# Fitting an antibody to a Deinococcus nuclease

The surface this antibody covers on a Deinococcus nuclease combines a patch of strands, with exposed hydrophobic and charged side chains, and a neighboring loop rich in serine. The binder is an Fv, with its VH and VL chains each numbered sequentially. All structures here are modeled, so every effect on binding is a prediction rather than a measurement.

Target sequence: MMALLMFRRALLVSLLLSSPALAQSSGVSGRLLFFNDECSFMLDLGLNTPSSSLGGKLSGVKCKEGAAAAVRKLITKDARVQFKVTKVSSYPEGTLTFRNQDIADWLVSKKLAVRGS

Starting design: VH: EVQLQESGPSLVKPSQTLSLTCSVTGDSVSSNQWSWIRKFPGNKLEYMGYIDLLGIKNYHPSLKSRISITRDTSKNQHYLQLSSVTTEDTATYYCANGGGGYWGEGTLVTVSA VL: DIVLTQSPATLSVTPGDSVSLSCRASQSVEPMLHWYQQKSHESPRLLIKYADELISGIPSRFSGSGSGTDFTLSINSVETEDFGMYFCQQLFLNPYTFGGGTKLEIK

Predicted complex (target, then binder):
């Protein structure tokens, strides 16, 4: 029971905020190393070692020519993004978020991606 | 402070399965991407594959039918299995983290009848 | 597979010389290129990640540059401990291939 009388709310929030578990619902954080016109990307997680990377793909959209350039304008090499895996096929697939902006949604709004497989 | 150490047989017969263990100290096996690399006679390096933080595996396409990379968080180890070996699999085998910042000392495995 | 061609295969120099080692990719690998040093009977040591990011603890005489298909590792004023093999590796597309290496040796 996470809602203990003494420290329930504070402990729960502290556990969620300080948790090292990258498999939690908040996903993993990393630097966006590249993003291409097929909605594929690579993150540098920078965890407990000098270099750790995770490849992924946006779920539920198909990117168009120009998506990569637009994402690079929005998200520079050193900026951090959040990747939440929602499906695993040949790649981890999921949602990529920058400063609370879902990147798939943003690309669709710019007509640089379409919903669907 | 992170240290990796390979262990396993140094001699394997053709058609058998090569099994190697990488023991990790100074880091959690669940917090990193872990990989296997081999160096053939003649100084040719081959990246064999990895297991990522989520447990998802990515293998060299030429090895995909014979390779398995796994991990055990309770023992803080990750493993390589390579089935149906031939003399062409003779190499020094290294475990490393996926970004290449930490490497084991390497272990020579000879495949010979 | 992405082919990485390293040149020269062997580079003979005197300590104090400055050198550049080349790695050329058969297609763009963006900045997804690492440089390693491997001395005899030792494991590879990562020097540079992502084309130009120097690894903590590696001497500042090492530097990396390039993007796309053409990459360079530079060693400013080679020291005696720098002799050995140097490899590049791309991490853009599976399989994550290595170059054939450059041997840096004393003249």
């Amino acid at each position: 029971m996470m809602a203990l009388l003494m420290f329930r709310r504070a402990l729960l929030v502290s556990l969620l905020l300080s948790s090292p578990a990258l498999a939690q619902s908040s996903g993993v954080s990393g630097r966006l190393l590249f993003f291409n016109d097929e909605c594929s990307f690579m993150l540098d997680l920078g965890l407990n070692t000098p270099s750790s990377s995770l490849g992924g793909k946006l779920s539920g959209v198909k990117c168009k020519e120009g998506a990569a350039a637009a994402v690079r304008k929005l998200i520079t090499k050193d900026a951090r993004v959040q990747f939440k895996v929602t499906k695993v096929s040949s790649y981890p697939e999921g949602t990529l978020t920058f400063r609370n902006q879902d990147i798939a949604d943003w690309l669709v709004s710019k007509k640089l991606a379409v919903r669907g497989s | 402070e992170v240290q990796l150490q390979e262990s396993g047989p140094s001699l394997v017969k053709p058609s058998q399965t090569l099994s190697l263990t990488c023991s990790v100290t100074g880091d959690s096996v669940s917090s990193n991407q872990w990989s296997w690399i081999r160096k053939f006679p003649g100084n040719k390096l081959e990246y064999m594959g990895y297991i990522d933080l989520l447990g998802i595996k990515n293998y060299h396409p030429s090895l995909k039918s014979r390779i398995s990379i796994t991990r055990d968080t309770s023992k803080n180890q990750h493993y390589l299995q390579l089935s149906s070996v031939t003399t062409e699999d003779t190499a020094t085998y290294y475990c490393a983290n996926g970004g290449g910042g930490y490497w084991g000392e390497g272990t020579l495995v000879t495949v010979s009848a | 597979d992405i082919v990485l061609t390293q040149s020269p295969a062997t580079l003979s120099v005197t300590p104090g010389d400055s050198v550049s080692l080349s790695c050329r990719a058969s297609q763009s690998v963006e900045p997804m290129l690492h440089w390693y040093q491997q001395k005899s009977h030792e494991s590879p040591r990562l020097l540079i990640k992502y084309a130009d990011e120097l690894i903590s603890g590696i001497p500042s005489r090492f530097s990396g540059s390039g993007s796309g298909t053409d990459f360079t590792l530079s060693i400013n004023s080679v020291e005696t401990e720098d002799f050995g093999m140097y490899f590049c590796q791309q991490l853009f597309l599976n399989p994550y291939t290595f170059g054939g290496g450059t041997k840096l040796e004393i003249k």

At the outset, VH meets the target's loop from L47 to S52, while VL lies over target L33, F34 and M42. Each variant is compared with the parent, the best design up to that point.

## The target loop and the strands beside it

What does Q to I at VH position 33 do?

Prediction: Computed binding goes up sharply. The glutamine's hydrogen bond to the backbone of target S53 gives way to isoleucine packing against S52. VH N32 gains contact with target L47 and VL H34 bonds to target S51, although a hydrogen bond and a salt bridge elsewhere disappear. A compact nonpolar side chain may seat the loop better. This variant becomes the parent.

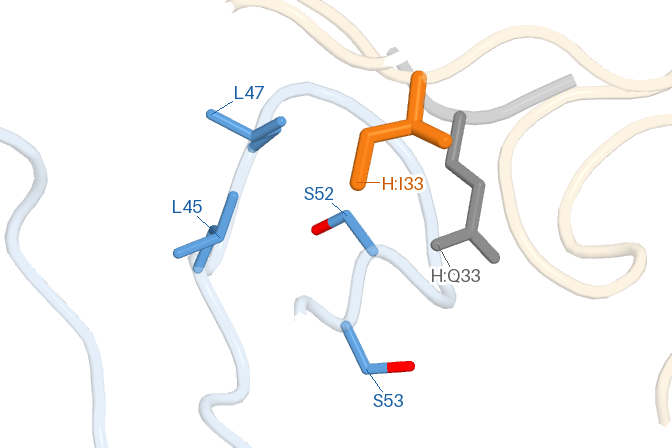
Q to I at VH position 33 near target S52 and S53, with the old side chain gray, the new one orange and target residues blue. Here and below, any dashes link polar atoms that lie close in one sampled model; some don't hold up in repeat predictions, and the text doesn't count them.

What about S to T at VH position 31, with Y to E at VL position 50 and I to V at VL position 55?

Prediction: Binding is expected to be much weaker, and no reliable pose emerges. In the parent, VL Y50 rests against target L33 and D44, VL I55 meets P50, and VH S31 grazes L47. Glutamate might be repelled by D44, but the substitutions cannot be separated.

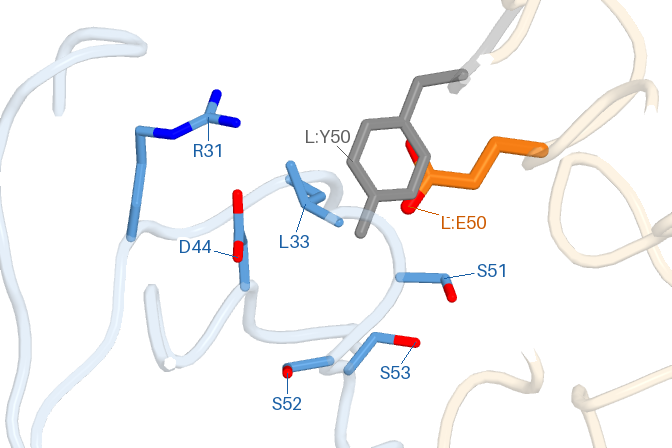
Y to E at VL position 50, with target R31, L33 and D44.

How does G to V at VH position 101 fare?

Prediction: It is strongly deleterious, leaving the complex without a dependable model. The glycine lies just within reach of target P50 and S51, where valine's two methyl groups may fit poorly.

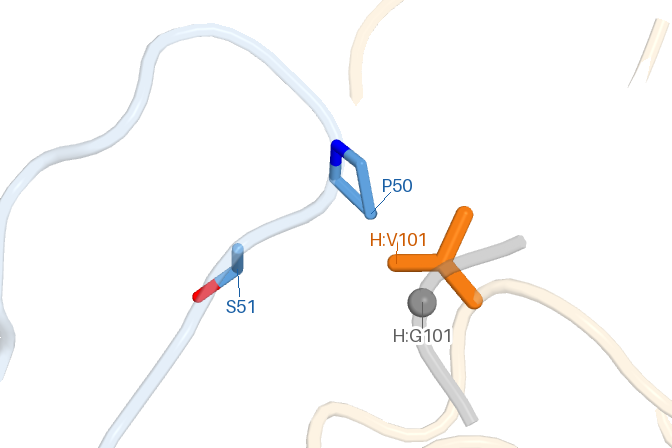
G to V at VH position 101, beside target P50 and S51.

What follows from Y to I at VL position 50 alone?

Prediction: Predicted affinity decreases steeply, again without a trustworthy pose. Hydrophobicity alone seems insufficient here: isoleucine probably cannot reach across target L33 and D44 as the flat, hydroxyl-tipped ring does.

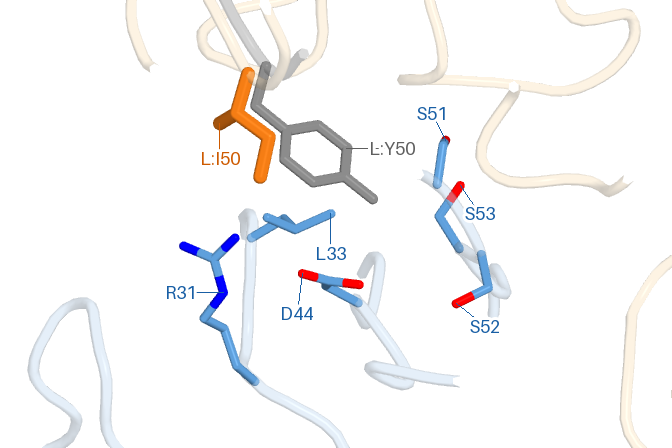
Y to I at VL position 50, overlaid on the parent's pose near target L33 and D44.

And L to F at VH position 53, combined with Y to N at VL position 50 and L to I at VL position 93?

Prediction: The combination is predicted to impair binding severely, and its placement is uncertain. The parent's VH L53 nestles against target L22, L45 and L47, while VL L93 has no stable contact. Losing VL Y50 could suffice to explain the result, so the phenylalanine's own effect is unknown.

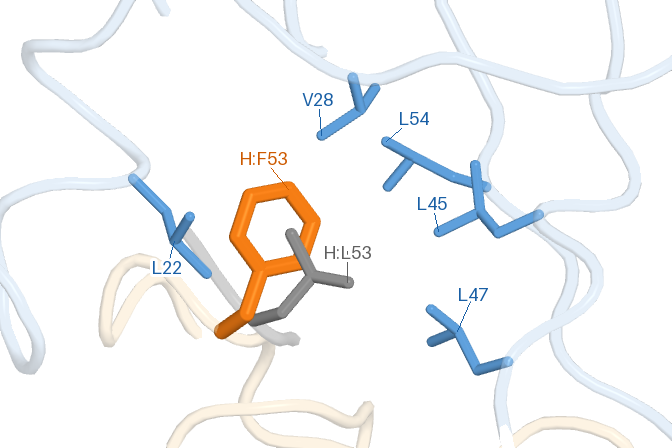
L to F at VH position 53, overlaid on the parent's pose near target L22, L45 and L47.

## Around target T49 and the hydrophobic patch

What happens with S to Q at VH position 30 and N to L at VH position 97?

Prediction: Computed binding goes down. VH N97 hydrogen-bonds to target T49 and the backbone of S51; leucine still touches T49 but can form neither bond. Position 30 loses a marginal contact with target L22, and a new salt bridge from VL D52 to target K77 apparently fails to compensate. The parent stays.

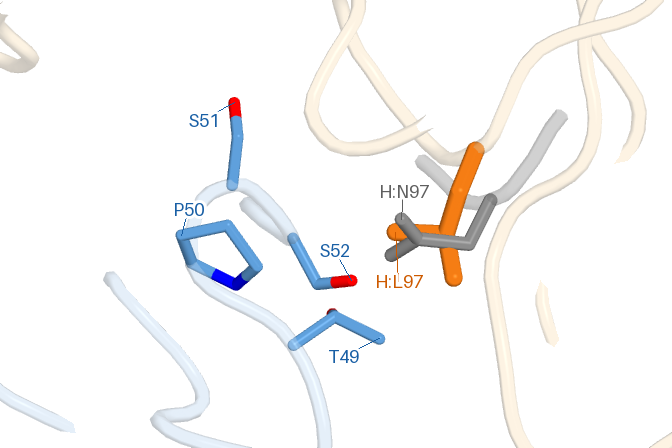
N to L at VH position 97, with target T49 through S52.

How about Y to F at VH position 102 and M to L at VL position 32?

Prediction: The pair is predicted to be neutral and is not retained. Phenylalanine keeps the contacts with target T49 and P50, suggesting that the hydroxyl is dispensable. Leucine keeps target L33 and M42 but loses F34, while VH V2 picks up T49.

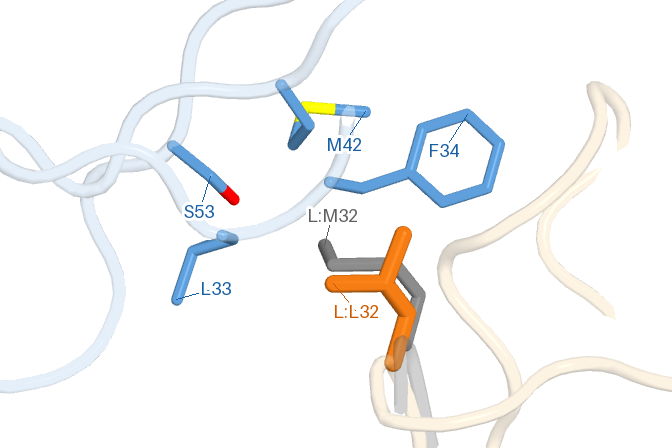
M to L at VL position 32, facing target L33, F34 and M42.

What comes of three VH substitutions, D to T at position 27, L to M at position 53 and G to Y at position 98?

Prediction: This is expected to be a far weaker binder, with no convincing pose. In the parent, D27 and G98 only brush target N48 and S51, respectively. Tyrosine might crowd the loop, or methionine might fit the target's leucines poorly; neither is tested alone.

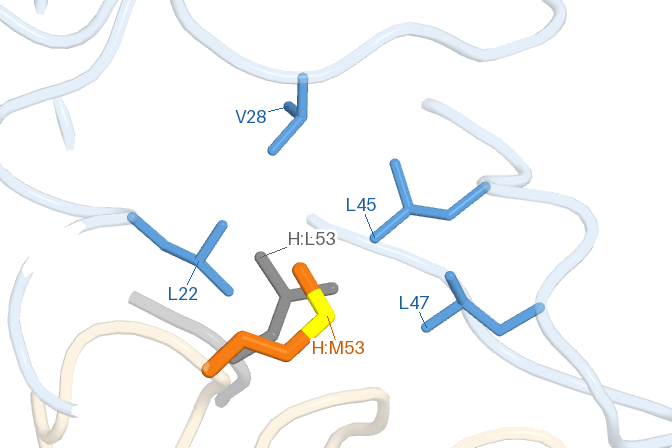
L to M at VH position 53, overlaid on the parent's pose near target L22, L45 and L47.

What does N to L at VH position 97 do by itself?

Prediction: Predicted affinity decreases. The hydrogen bonds to target T49 and S51 vanish, and leucine merely skims P50 and S52. VL E53 also ends up near the like-charged target D44. This isolated substitution suggests that the loop favors a polar partner here.

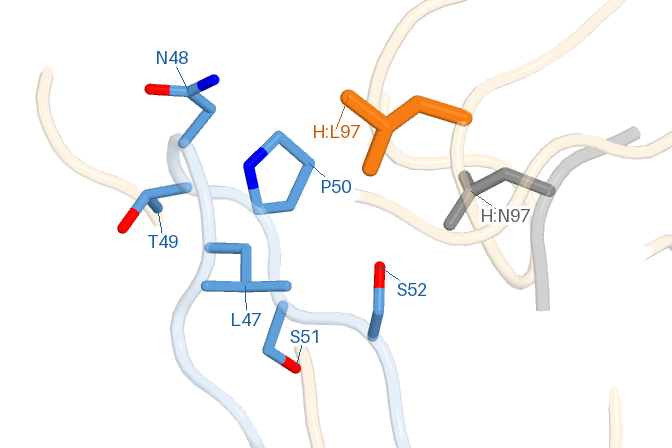
N to L at VH position 97, along the target loop from L47 to S52.

What is the effect of S to T at VH position 30, K to I at VH position 57 and F to Y at VL position 92?

Prediction: Together they are predicted to improve binding, and all are carried forward. VL position 92 stays against target F34 with either ring, and neither new VH residue makes a lasting contact. The contacts do not explain the gain.

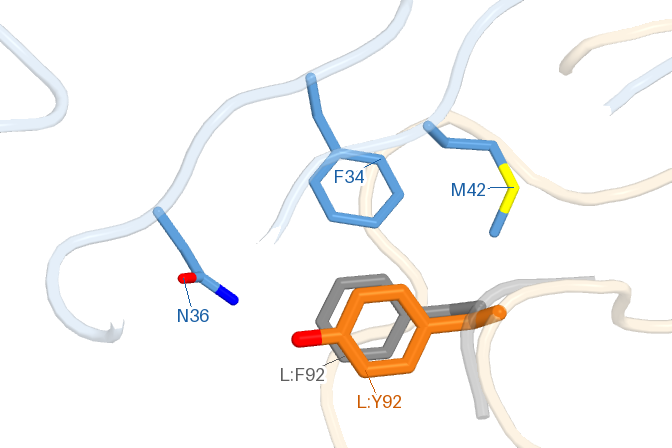
F to Y at VL position 92, near target F34, N36 and M42.

## Target D44 and the serine stretch

How does N to H at VH position 97 fare alongside Y to R at VL position 50?

Prediction: Computed binding falls, so the parent is unchanged. Histidine keeps the hydrogen bond to target T49 but loses the one to S51. Arginine contacts target L33 and forms a salt bridge with D44, but gives up S53, and the binder shifts. An attractive charge pair does not guarantee a better interface.

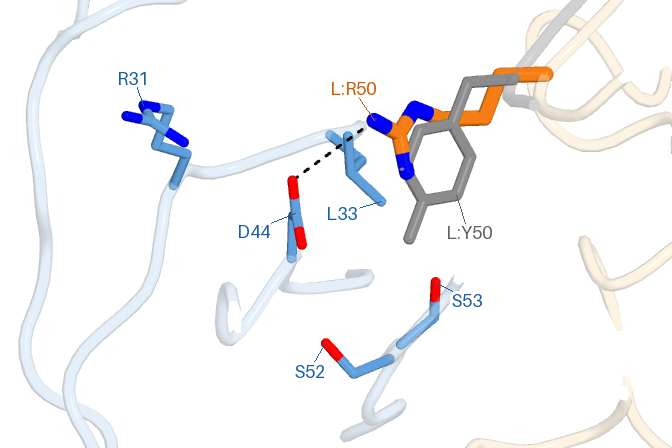
Y to R at VL position 50, with target L33, D44 and S53.

What about D to N at VH position 52 and G to D at VH position 99?

Prediction: Predicted affinity increases, giving a new parent. Glycine at 99 offers only a backbone bond to target S51. Aspartate also hydrogen-bonds to the S51 and S53 side chains and the S53 backbone, and lies against S52. Position 52 remains at the fringe of target L54, and VH N97 loses its S51 bond. A carboxylate suits serine hydroxyls, making D99 the likelier contributor, though it is not isolated.

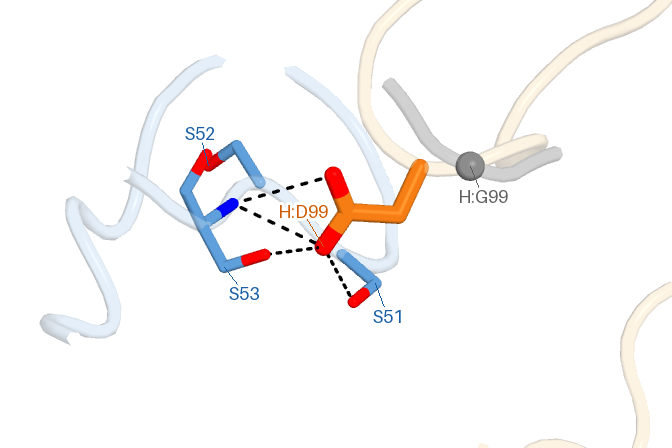
G to D at VH position 99, beside target S51, S52 and S53.

What results from V to I at VH position 29, G to A at VH position 101 and P to K at VL position 95?

Prediction: The set is predicted to be beneficial and joins the parent. Alanine packs against target P50, which glycine scarcely reached; one methyl may fit where valine did not. The other two positions have no steady target contact before or after, yet could influence loop shape. VH N58 also gains contact with target S90.

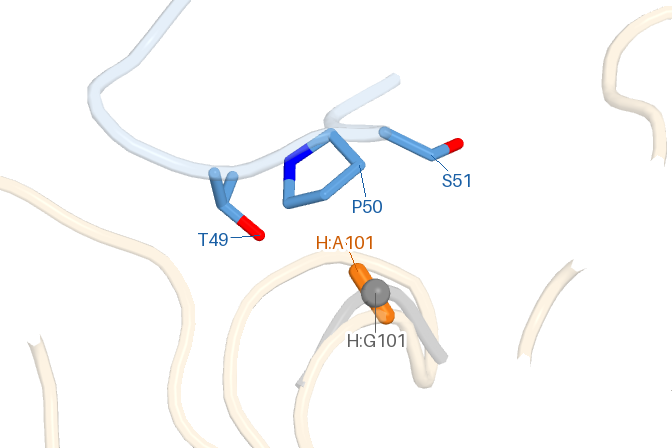
G to A at VH position 101, near target T49, P50 and S51.

## The loop's flank and the VL CDR3 contacts

What happens with N to Q at VH position 97, A to T at VH position 101 and M to I at VL position 32?

Prediction: Computed binding is essentially unchanged, and the parent stands. Glutamine keeps the bond to target T49 and adds one to the N48 backbone. Threonine retains target P50 and bonds to T49 and the S51 backbone, so branching alone seems not to explain the valine result. Isoleucine preserves methionine's hydrophobic contacts. Lost bonds elsewhere, including VL Y50 to target D44, may offset the gains.

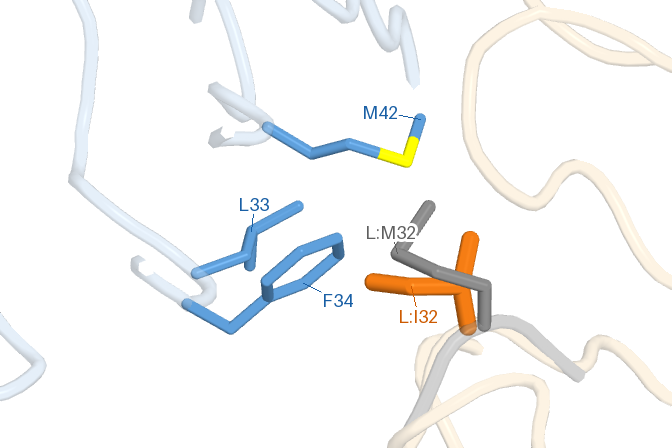
M to I at VL position 32 near target L33, F34 and M42, with the parent overlaid on the variant's pose.

And N to Y at VH position 58, with L to S at VL position 93 and Y to R at VL position 96?

Prediction: These are predicted to impair binding greatly. By now VL L93 sits against target F34, S40, M42 and Y91, VH N58 meets S90, and VL Y96 grazes S53. None of the replacements holds a contact, and the pose moves, separating VH I33 from target S52. Losing the leucine is a plausible but unproven cause.

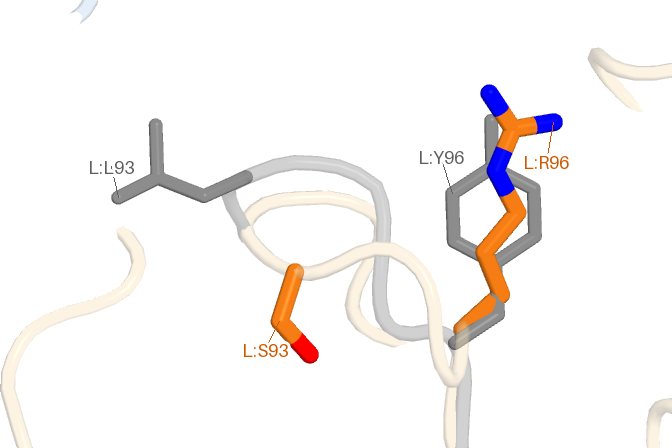
L to S at VL position 93 and Y to R at VL position 96, with the parent overlaid on the variant's pose and no target residue close enough to draw.

## What this target wants

The best design has a confidently modeled interface and is predicted to bind far better than the start. It carries I29, T30, I33, N52, I57, D99 and A101 in VH, and Y92 and K95 in VL.

Final design: VH: EVQLQESGPSLVKPSQTLSLTCSVTGDSITSNIWSWIRKFPGNKLEYMGYINLLGIINYHPSLKSRISITRDTSKNQHYLQLSSVTTEDTATYYCANGDGAYWGEGTLVTVSA VL: DIVLTQSPATLSVTPGDSVSLSCRASQSVEPMLHWYQQKSHESPRLLIKYADELISGIPSRFSGSGSGTDFTLSINSVETEDFGMYFCQQLYLNKYTFGGGTKLEIK

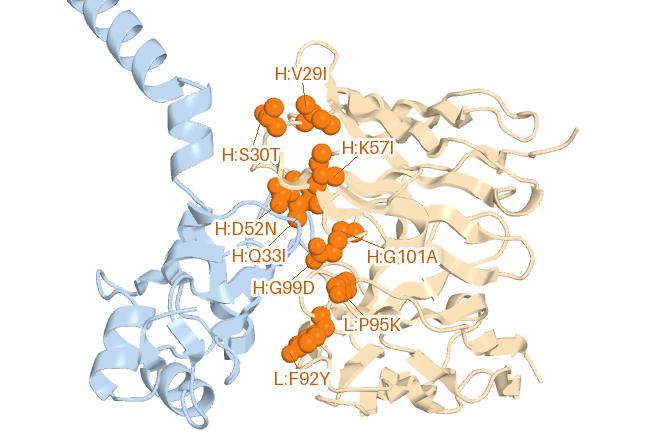
The final complex, with the target pale blue, the binder pale orange and side chains that differ from the start as orange spheres.

Along the target's loop, the predictions favor isoleucine at VH 33 against S52, an amide at VH 97 for T49, and aspartate at VH 99 for S51 and S53. Target P50 suits a small residue at VH 101 and a ring at VH 102.

Across the strands, they favor tyrosine at VL 50 over target L33 and D44, and hydrophobic side chains at VL 32 and 93 around F34 and M42. VL Y92 also covers target F34 and, in the final model, hydrogen-bonds to N36. VH L53 supplies nonpolar contact with target V28 and L47.

The clearest things to avoid, each tested alone, are leucine at VH 97, valine at VH 101 and isoleucine at VL 50. Every other replacement of VL Y50, and both replacements of VH L53, also accompany weaker predicted binding, although only in combinations.